Client: The target is coenzyme PQQ synthesis protein D (PqqD) from Oscillospiraceae: MRVKDNIVLREIAGQHVLVPVMERVKDVPSMVYISSSAAYLWKNMDDREFTLEELVDLILSKYKNVTREKAQEDIILFLQILARNNILDISDDT
The starting antibody Fv is: VH: EVQLVESGAEVKKPGSSVKVSCKASGYTFTSYYIHWVRQAPGQGLEWMGGINTGSGLTYYAQKFQGRVTITADESTSTAYMELSSLRSEDTAVYYCARTELREPIQFDVWGQGTTVTVSS VL: QSALTQPASVSGSLGQSVTISCTGTSSNLFGVSIFSWYQQHPGKAPNLMIYETNRASGVSNRFSGSKSGNTASLTISGLQAEDEADYYCSSLRSPYTLVFGGGTKLTVL

The predicted pose of the binder on its target:
């Protein structure tokens, strides 16, 4: 899996937001507001290939009171929403 | 025209099973989930479960886990919901509805509903 | 979302605006949520009105959706008699499972 180019993480009024820039504005219709934990994941997803397992391990290493099952479920939902907003490149196996 | 057409009304006794069909037409069946949503008299909508019609993977609400079985037949573009060990509180209208695989809560087409009455 | 809370009823007069709320009881670690809204007239199947903030095809621009945090809102402006119905929100409970709100009966006075 990989995120698309020309999407930048910004902080607006104390909130994290994914903002399409340049040519990406044509096919990503809106900004996506995200939490600080999602901003942490995004910084490890940008400019590279990643797997679900890598993202789960990142969350478990940073957040000690989160089960692997909860982390995996919430990461899958996050990735589905990125794909829906045309931010994520994935195969149709999810 | 995109349609979901459900099987006819059922009257069942407690302890029996019911199987409702949902025939899809006018679209690529394997590009959509089929979900089952029920509504008891005077009550709200209750999601029971769904199926990815292309992969055959099924997902169930915890309340119905072990009593509901959802299947699909790609060759006939038909989904099925079977509910076992029927009780009087299972009396409801049972809807099928579709969502696009990437739009999981966009229930854009609904069946007409199947009334299932469970009485002794 | 593990559950969705809606008011049991709302009312408004012809030509006025009403807002129906839908609040989730839990949030995703990443602050993401999606909501949809359905209208149901008596004896009929539900009808998709709003997916996130976008109106479904053929839905009047009197209907609008908004979202703030874990709360979605459906606003109906210029109330008409035909708007009298039950309204349901829906959201994801998990990546592959769903939940509906308890529904809101709208009465047009």
């Amino acid at each position: 899996m990989r995120v698309k180019d020309n999407i930048v993480l910004r902080e607006i009024a104390g909130q994290h937001v994914l903002v399409p820039v340049m040519e990406r504005v044509k096919d990503v219709p809106s900004m996506v507001y995200i939490s600080s934990s999602a901003a942490y994941l995004w910084k490890n997803m940008d400019d590279r290939e990643f797997t679900l397992e890598e993202l789960v391990d990142l969350i478990l290493s940073k957040y000690k009171n989160v089960t692997r099952e909860k982390a995996q479920e919430d990461i899958i939902l996050f990735l589905q929403i990125l794909a829906r907003n045309n931010i994520l490149d994935i195969s149709d196996d999810t | 025209e995109v349609q979901l057409v459900e099987s006819g009304a059922e009257v069942k006794k407690p302890g029996s099973s019911v199987k409702v069909s949902c025939k899809a037409s006018g679209y690529t069946f394997t590009s959509y989930y089929i979900h089952w949503v029920r509504q008891a008299p005077g009550q709200g909508l209750e999601w029971m479960g769904g199926i990815n019609t292309g992969s055959g993977l099924t997902y169930y609400a915890q309340k119905f886990q072990g009593r509901v079985t959802i299947t699909a037949d790609e060759s006939t573009s038909t989904a099925y919901m079977e509910l076992s060990s029927l009780r009087s509180e299972d009396t409801a209208v049972y809807y099928c509805a579709r969502t696009e695989l990437r739009e999981p809560i966009q229930f854009d087409v609904w069946g007409q509903g199947t009334t299932v009455t469970v009485s002794s | 979302q593990s559950a969705l809370t809606q008011p049991a009823s709302v009312s408004g007069s012809l030509g006025q605006s009403v807002t129906i709320s839908c609040t989730g009881t839990s949030s995703n670690l990443f602050g993401v949520s999606i909501f949809s809204w359905y209208q149901q007239h008596p004896g009929k199947a539900p009808n998709l009105m709003i997916y996130e903030t976008n109106r479904a095809s053929g839905v009047s621009n009197r209907f609008s959706g908004s979202k703030s945090g874990n709360t979605a809102s459906l606003t109906i402006s210029g109330l008409q008699a035909e708007d009298e119905a039950d309204y349901y929100c829906s959201s994801l409970r998990s990546p592959y499972t769903l939940v509906f709100g308890g529904g809101t009966k709208l009465t047009v006075l």
Where do they meet?

Consultant: Mainly along the target helix spanning Lys70 to Arg84. Binder residues are marked HC (heavy chain) or LC (light chain) and numbered sequentially along each. LC Leu29 and Phe30 sit between that helix and target Ser37, Ile59 and Val66, while HC Glu103 forms a salt bridge with target Arg84. All structures and outcomes here are computed predictions, so real binding may differ.

Client: What does LC Leu29Gln do in CDR-L1?

Consultant: The modelled interaction gets weaker. Leucine rests against target Val66, Lys70 and Asp74, and its backbone hydrogen-bonds to Ser35, Ser37 and Asp74. The mutant has no reliable placement, perhaps because a polar amide suits this spot poorly.

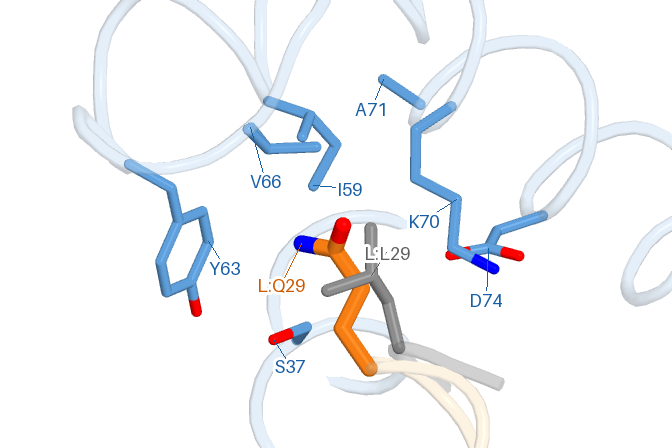
LC Leu29Gln near target Val66, Lys70 and Asp74, with the old side chain gray, the new one orange and target residues blue. In every panel, a dashed line is a polar contact in that particular model; only those that persist from model to model count as bonds in the text.

Client: And LC Phe30Leu with LC Pro95Leu?

Consultant: That mutant is predicted to bind worse. The phenylalanine fills a largely hydrophobic target pocket including Ala38, Leu41, Ile59, Ile75 and Phe78, while the CDR-L3 proline lies against Glu73, Ile76 and Leu77. The new arrangement is uncertain, and either substitution could be responsible.

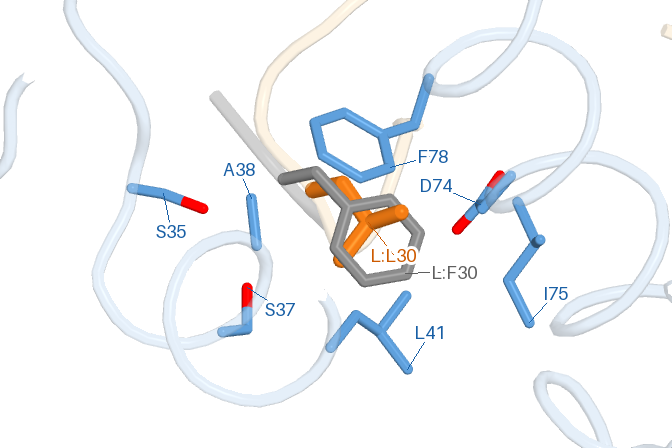
LC Phe30Leu among target Ala38, Leu41, Ile75 and Phe78.

Client: What about HC Thr99Arg with HC Arg102Lys in CDR-H3?

Consultant: The modelled interface improves, making this the best design so far. HC 99 has no consistent target contact before or after, and HC 102 loses only a glancing touch on target Arg84. The contacts do not explain the gain.

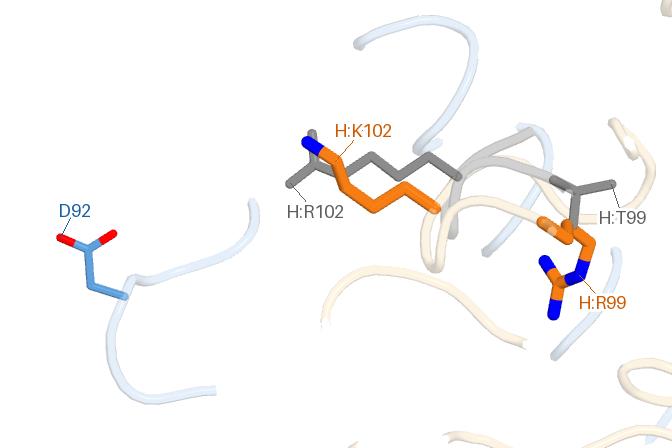
HC Thr99Arg and Arg102Lys, shown with target Asp92.

Client: On that background, what does LC Leu92Ser do?

Consultant: It is expected to help, and it is carried forward. Leucine in CDR-L3 presses against target Leu77, which serine only grazes. Contacts appear elsewhere: HC Lys102 forms a salt bridge with target Asp92, HC Pro104 meets target Gln80, and LC Ile34 reaches target Leu77. The smaller side chain may let neighboring loops settle against the helix.

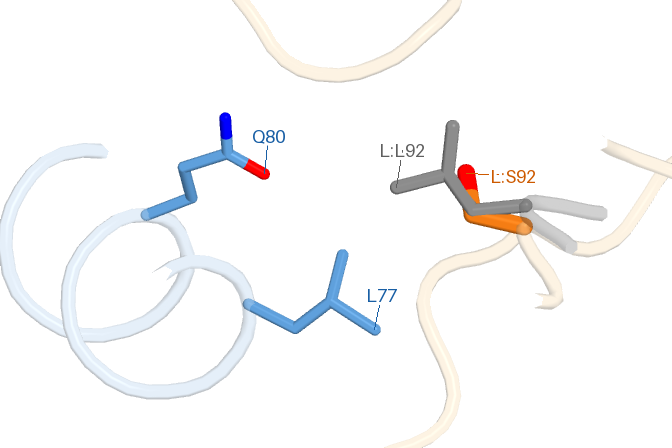
LC Leu92Ser beside target Leu77 and Gln80.

Client: How does LC Tyr96Asn fare?

Consultant: The modelled interface deteriorates. Tyrosine lies against target Glu73, whereas asparagine finds no lasting contact, and LC Pro95 also loses its packing on target Leu77. The ring probably helps seat this part of CDR-L3.

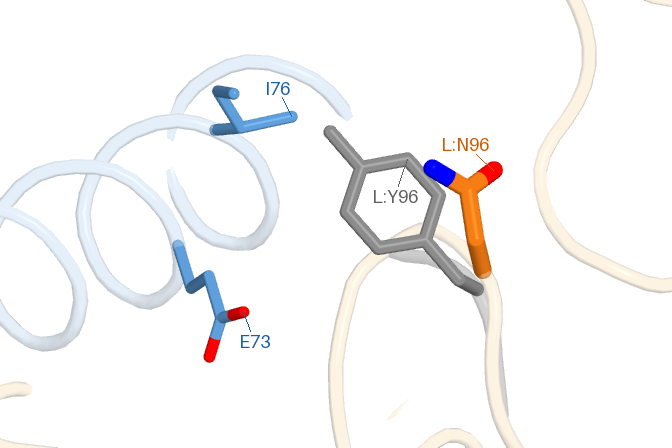
LC Tyr96Asn beside target Glu73 and Ile76.

Client: What about LC Phe30Leu with LC Ser92Lys?

Consultant: This mutant is predicted to bind far worse than the best design so far, and has no dependable bound arrangement. It removes the ring from the pocket and puts a long, charged side chain near target Leu77. Both could plausibly hurt, but their effects cannot be separated.

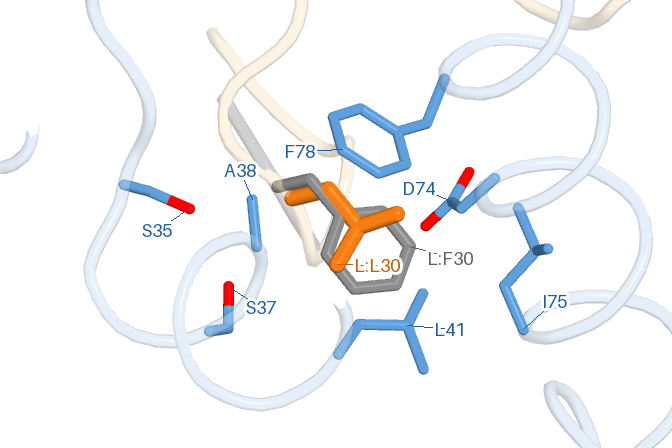
LC Phe30Leu with target Leu41, Ile75 and Phe78.

Client: And LC Phe30Glu with LC Ile34Lys?

Consultant: The modelled interaction gets much weaker. The phenylalanine occupies the pocket and the isoleucine covers target Leu77 and Ile81, but their replacements cannot be placed with confidence. Burying charges against these nonpolar surfaces is probably costly.

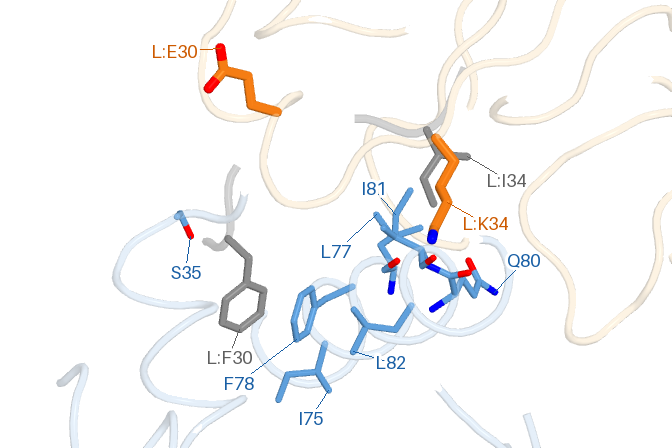
LC Phe30Glu and Ile34Lys, overlaid on the earlier design's pose, with target Ile75, Leu77, Phe78 and Ile81.

Client: What happens with LC Leu29Lys and LC Pro95Trp?

Consultant: Together they are expected to hurt badly. The leucine contacts target Val66 and Asp74, and the proline sits on the helix, while the mutant's position is unresolved. The added charge, the bulky tryptophan or the loss of proline's rigidity might each contribute.

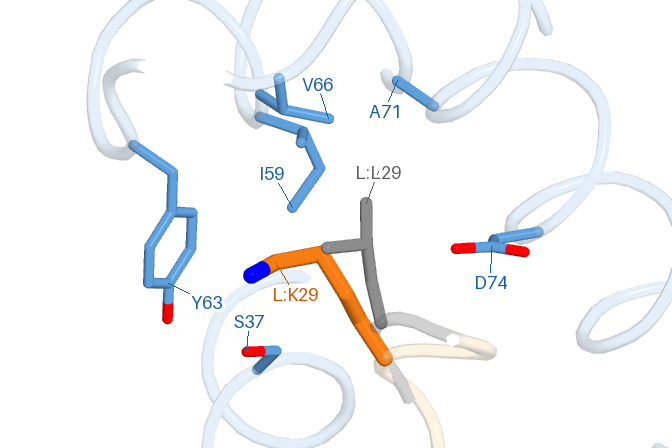
LC Leu29Lys near target Ile59, Val66 and Asp74.

Client: How about LC Leu29Asn alone?

Consultant: The modelled interface deteriorates sharply. Leucine's packing on target Val66 and Asp74 gives way to no clear binding mode. Asparagine is similar in size, so together with the glutamine result this suggests that hydrophobic character matters here.

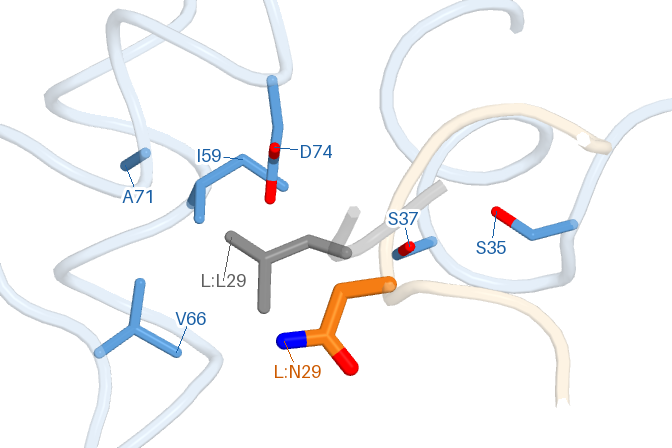
LC Leu29Asn near target Ser37, Val66 and Asp74.

Client: And HC Pro104Val with LC Ser94Ile?

Consultant: Predicted binding is much worse. The proline leans on target Gln80, and the serine just brushes Glu73 and Leu77. The mutant's contacts are too uncertain to read, though a reshaped CDR-H3 or a crowded CDR-L3 could be the cause.

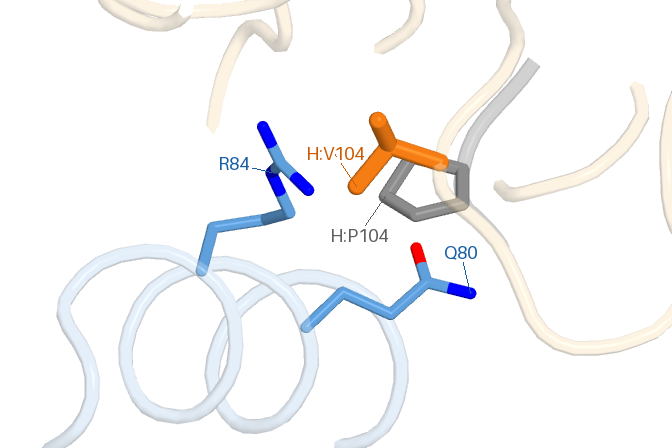
HC Pro104Val, overlaid on the earlier design's pose, with target Gln80 and Arg84.

Client: What does LC Arg93Ser do?

Consultant: The modelled interaction gets stronger, and this becomes the best design so far. Arginine only skims target Leu77, and serine lightly touches Asp74 and Leu77, while LC Asn28 loses a hydrogen bond to target Asp74. Less bulk may ease the fit of CDR-L3, but the contacts offer no clear explanation.

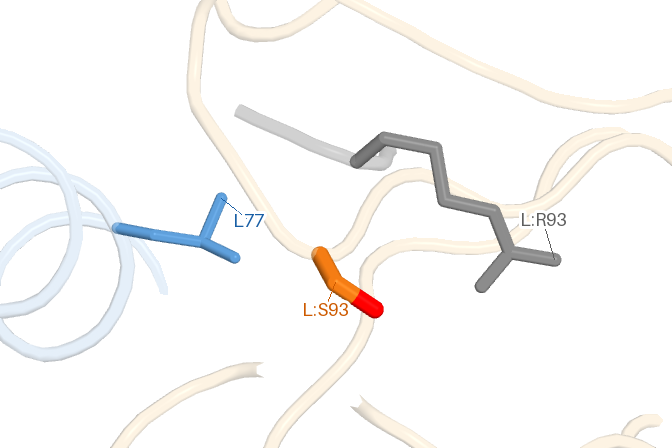
LC Arg93Ser beside target Leu77.

Client: What about LC Phe30Thr?

Consultant: It is expected to hurt greatly. Threonine keeps backbone hydrogen bonding to target Ser35 and still touches Ala38 and Phe78, but loses Ser37, Leu41, Ile59, Asp74 and Ile75. LC Leu29 even gains a backbone hydrogen bond to target Ser35, so such bonds apparently cannot make up for an underfilled pocket.

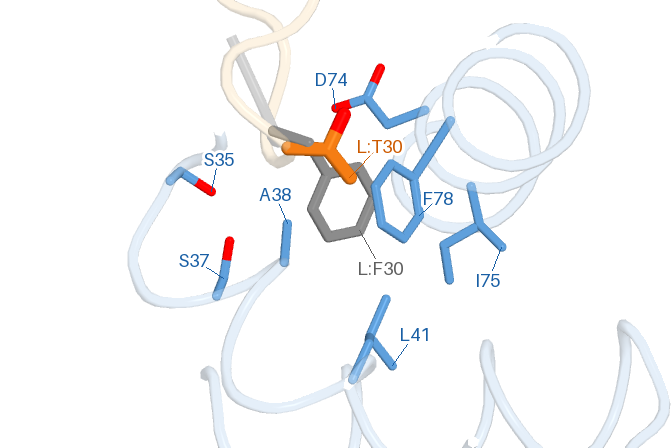
LC Phe30Thr with target Ser35, Ala38, Leu41, Ile75 and Phe78.

Client: And LC Val32Ala?

Consultant: Predicted binding is about the same, so valine stays. Valine contacts target Leu77, Phe78 and Ile81, while alanine reaches only Leu77. That extra packing seems to add little.

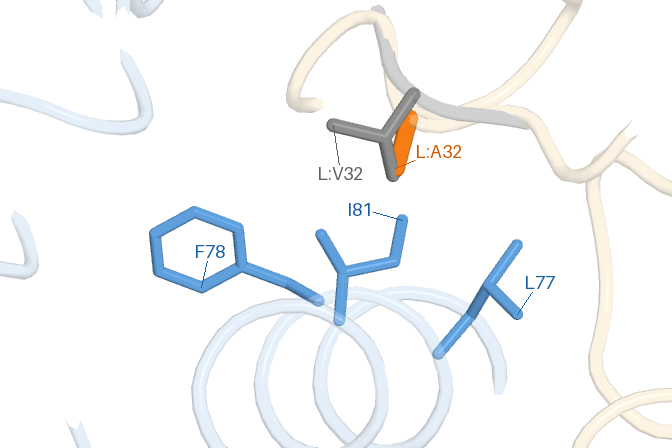
LC Val32Ala beside target Leu77, Phe78 and Ile81.

Client: How does LC Leu29Asn do with LC Val32Tyr?

Consultant: The modelled interaction gets far weaker, with no trustworthy placement on the target. The asparagine alone already causes a large predicted loss. Tyrosine, replacing a valine that lies on the helix, does not rescue it, and its own effect is unknown.

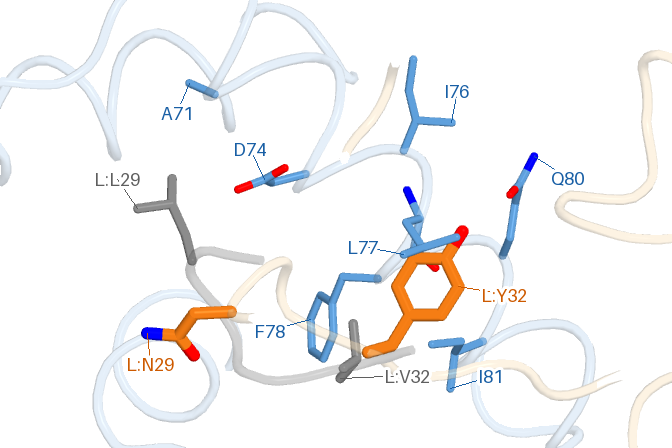
LC Leu29Asn and Val32Tyr, overlaid on the earlier design's pose, with target Asp74, Leu77, Phe78 and Ile81.

Client: What about LC Tyr51Phe in the framework?

Consultant: The modelled interface holds about level, and tyrosine is retained. Either ring rests against target Arg84, suggesting that the hydroxyl is dispensable in this background.

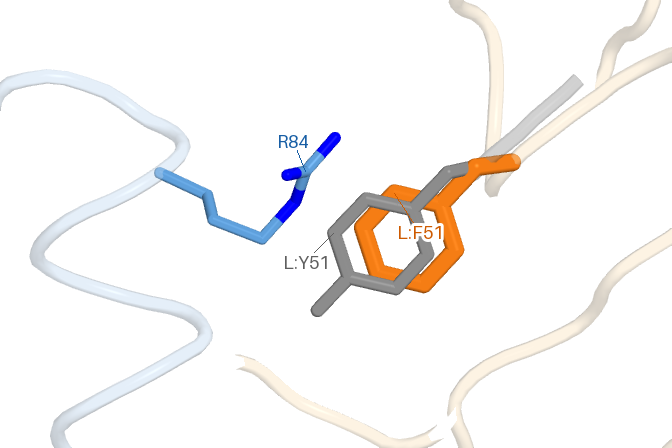
LC Tyr51Phe beside target Arg84.

Client: Which design ranks highest overall?

Consultant: The one carrying HC Thr99Arg, HC Arg102Lys, LC Leu92Ser and LC Arg93Ser. It is predicted to bind far better than the start, with moderate confidence in its interface.
Its sequence is: VH: EVQLVESGAEVKKPGSSVKVSCKASGYTFTSYYIHWVRQAPGQGLEWMGGINTGSGLTYYAQKFQGRVTITADESTSTAYMELSSLRSEDTAVYYCARRELKEPIQFDVWGQGTTVTVSS VL: QSALTQPASVSGSLGQSVTISCTGTSSNLFGVSIFSWYQQHPGKAPNLMIYETNRASGVSNRFSGSKSGNTASLTISGLQAEDEADYYCSSSSSPYTLVFGGGTKLTVL

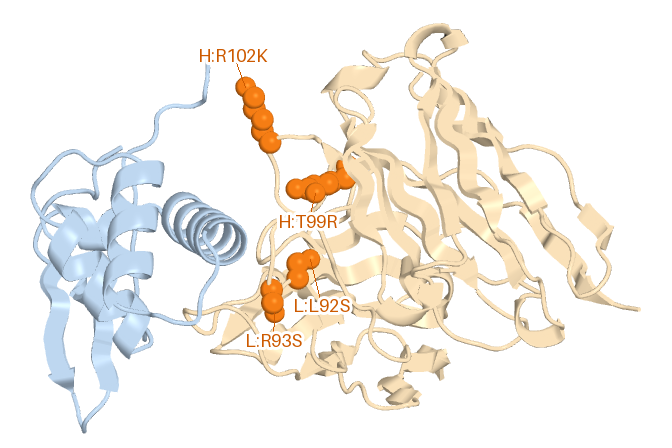
The whole final complex, with the target pale blue, the binder pale orange and side chains that differ from the start as orange spheres.

Client: What does this target want from a binder?

Consultant: The predictions favor a hydrophobic anchor in CDR-L1: a large aromatic side chain at LC 30 to fill the pocket, and leucine at LC 29 against target Val66, with their backbones hydrogen-bonding to target Ser35, Ser37 and Asp74. Along the helix, they favor keeping LC Tyr96 on target Glu73. The best design also retains LC Ile34, LC Pro95, HC Pro104 and the salt bridge from HC Glu103 to target Arg84, though no mutant isolates their contributions.

Small serines are favored at LC 92 and 93, and HC Arg99 and Lys102 are favored as a pair. Alanine at LC 32 and phenylalanine at LC 51 appear tolerated. The predictions argue against polar side chains at LC 29, a small one at LC 30 and, less certainly, charges facing the pocket or the nonpolar patch around target Leu77 and Ile81.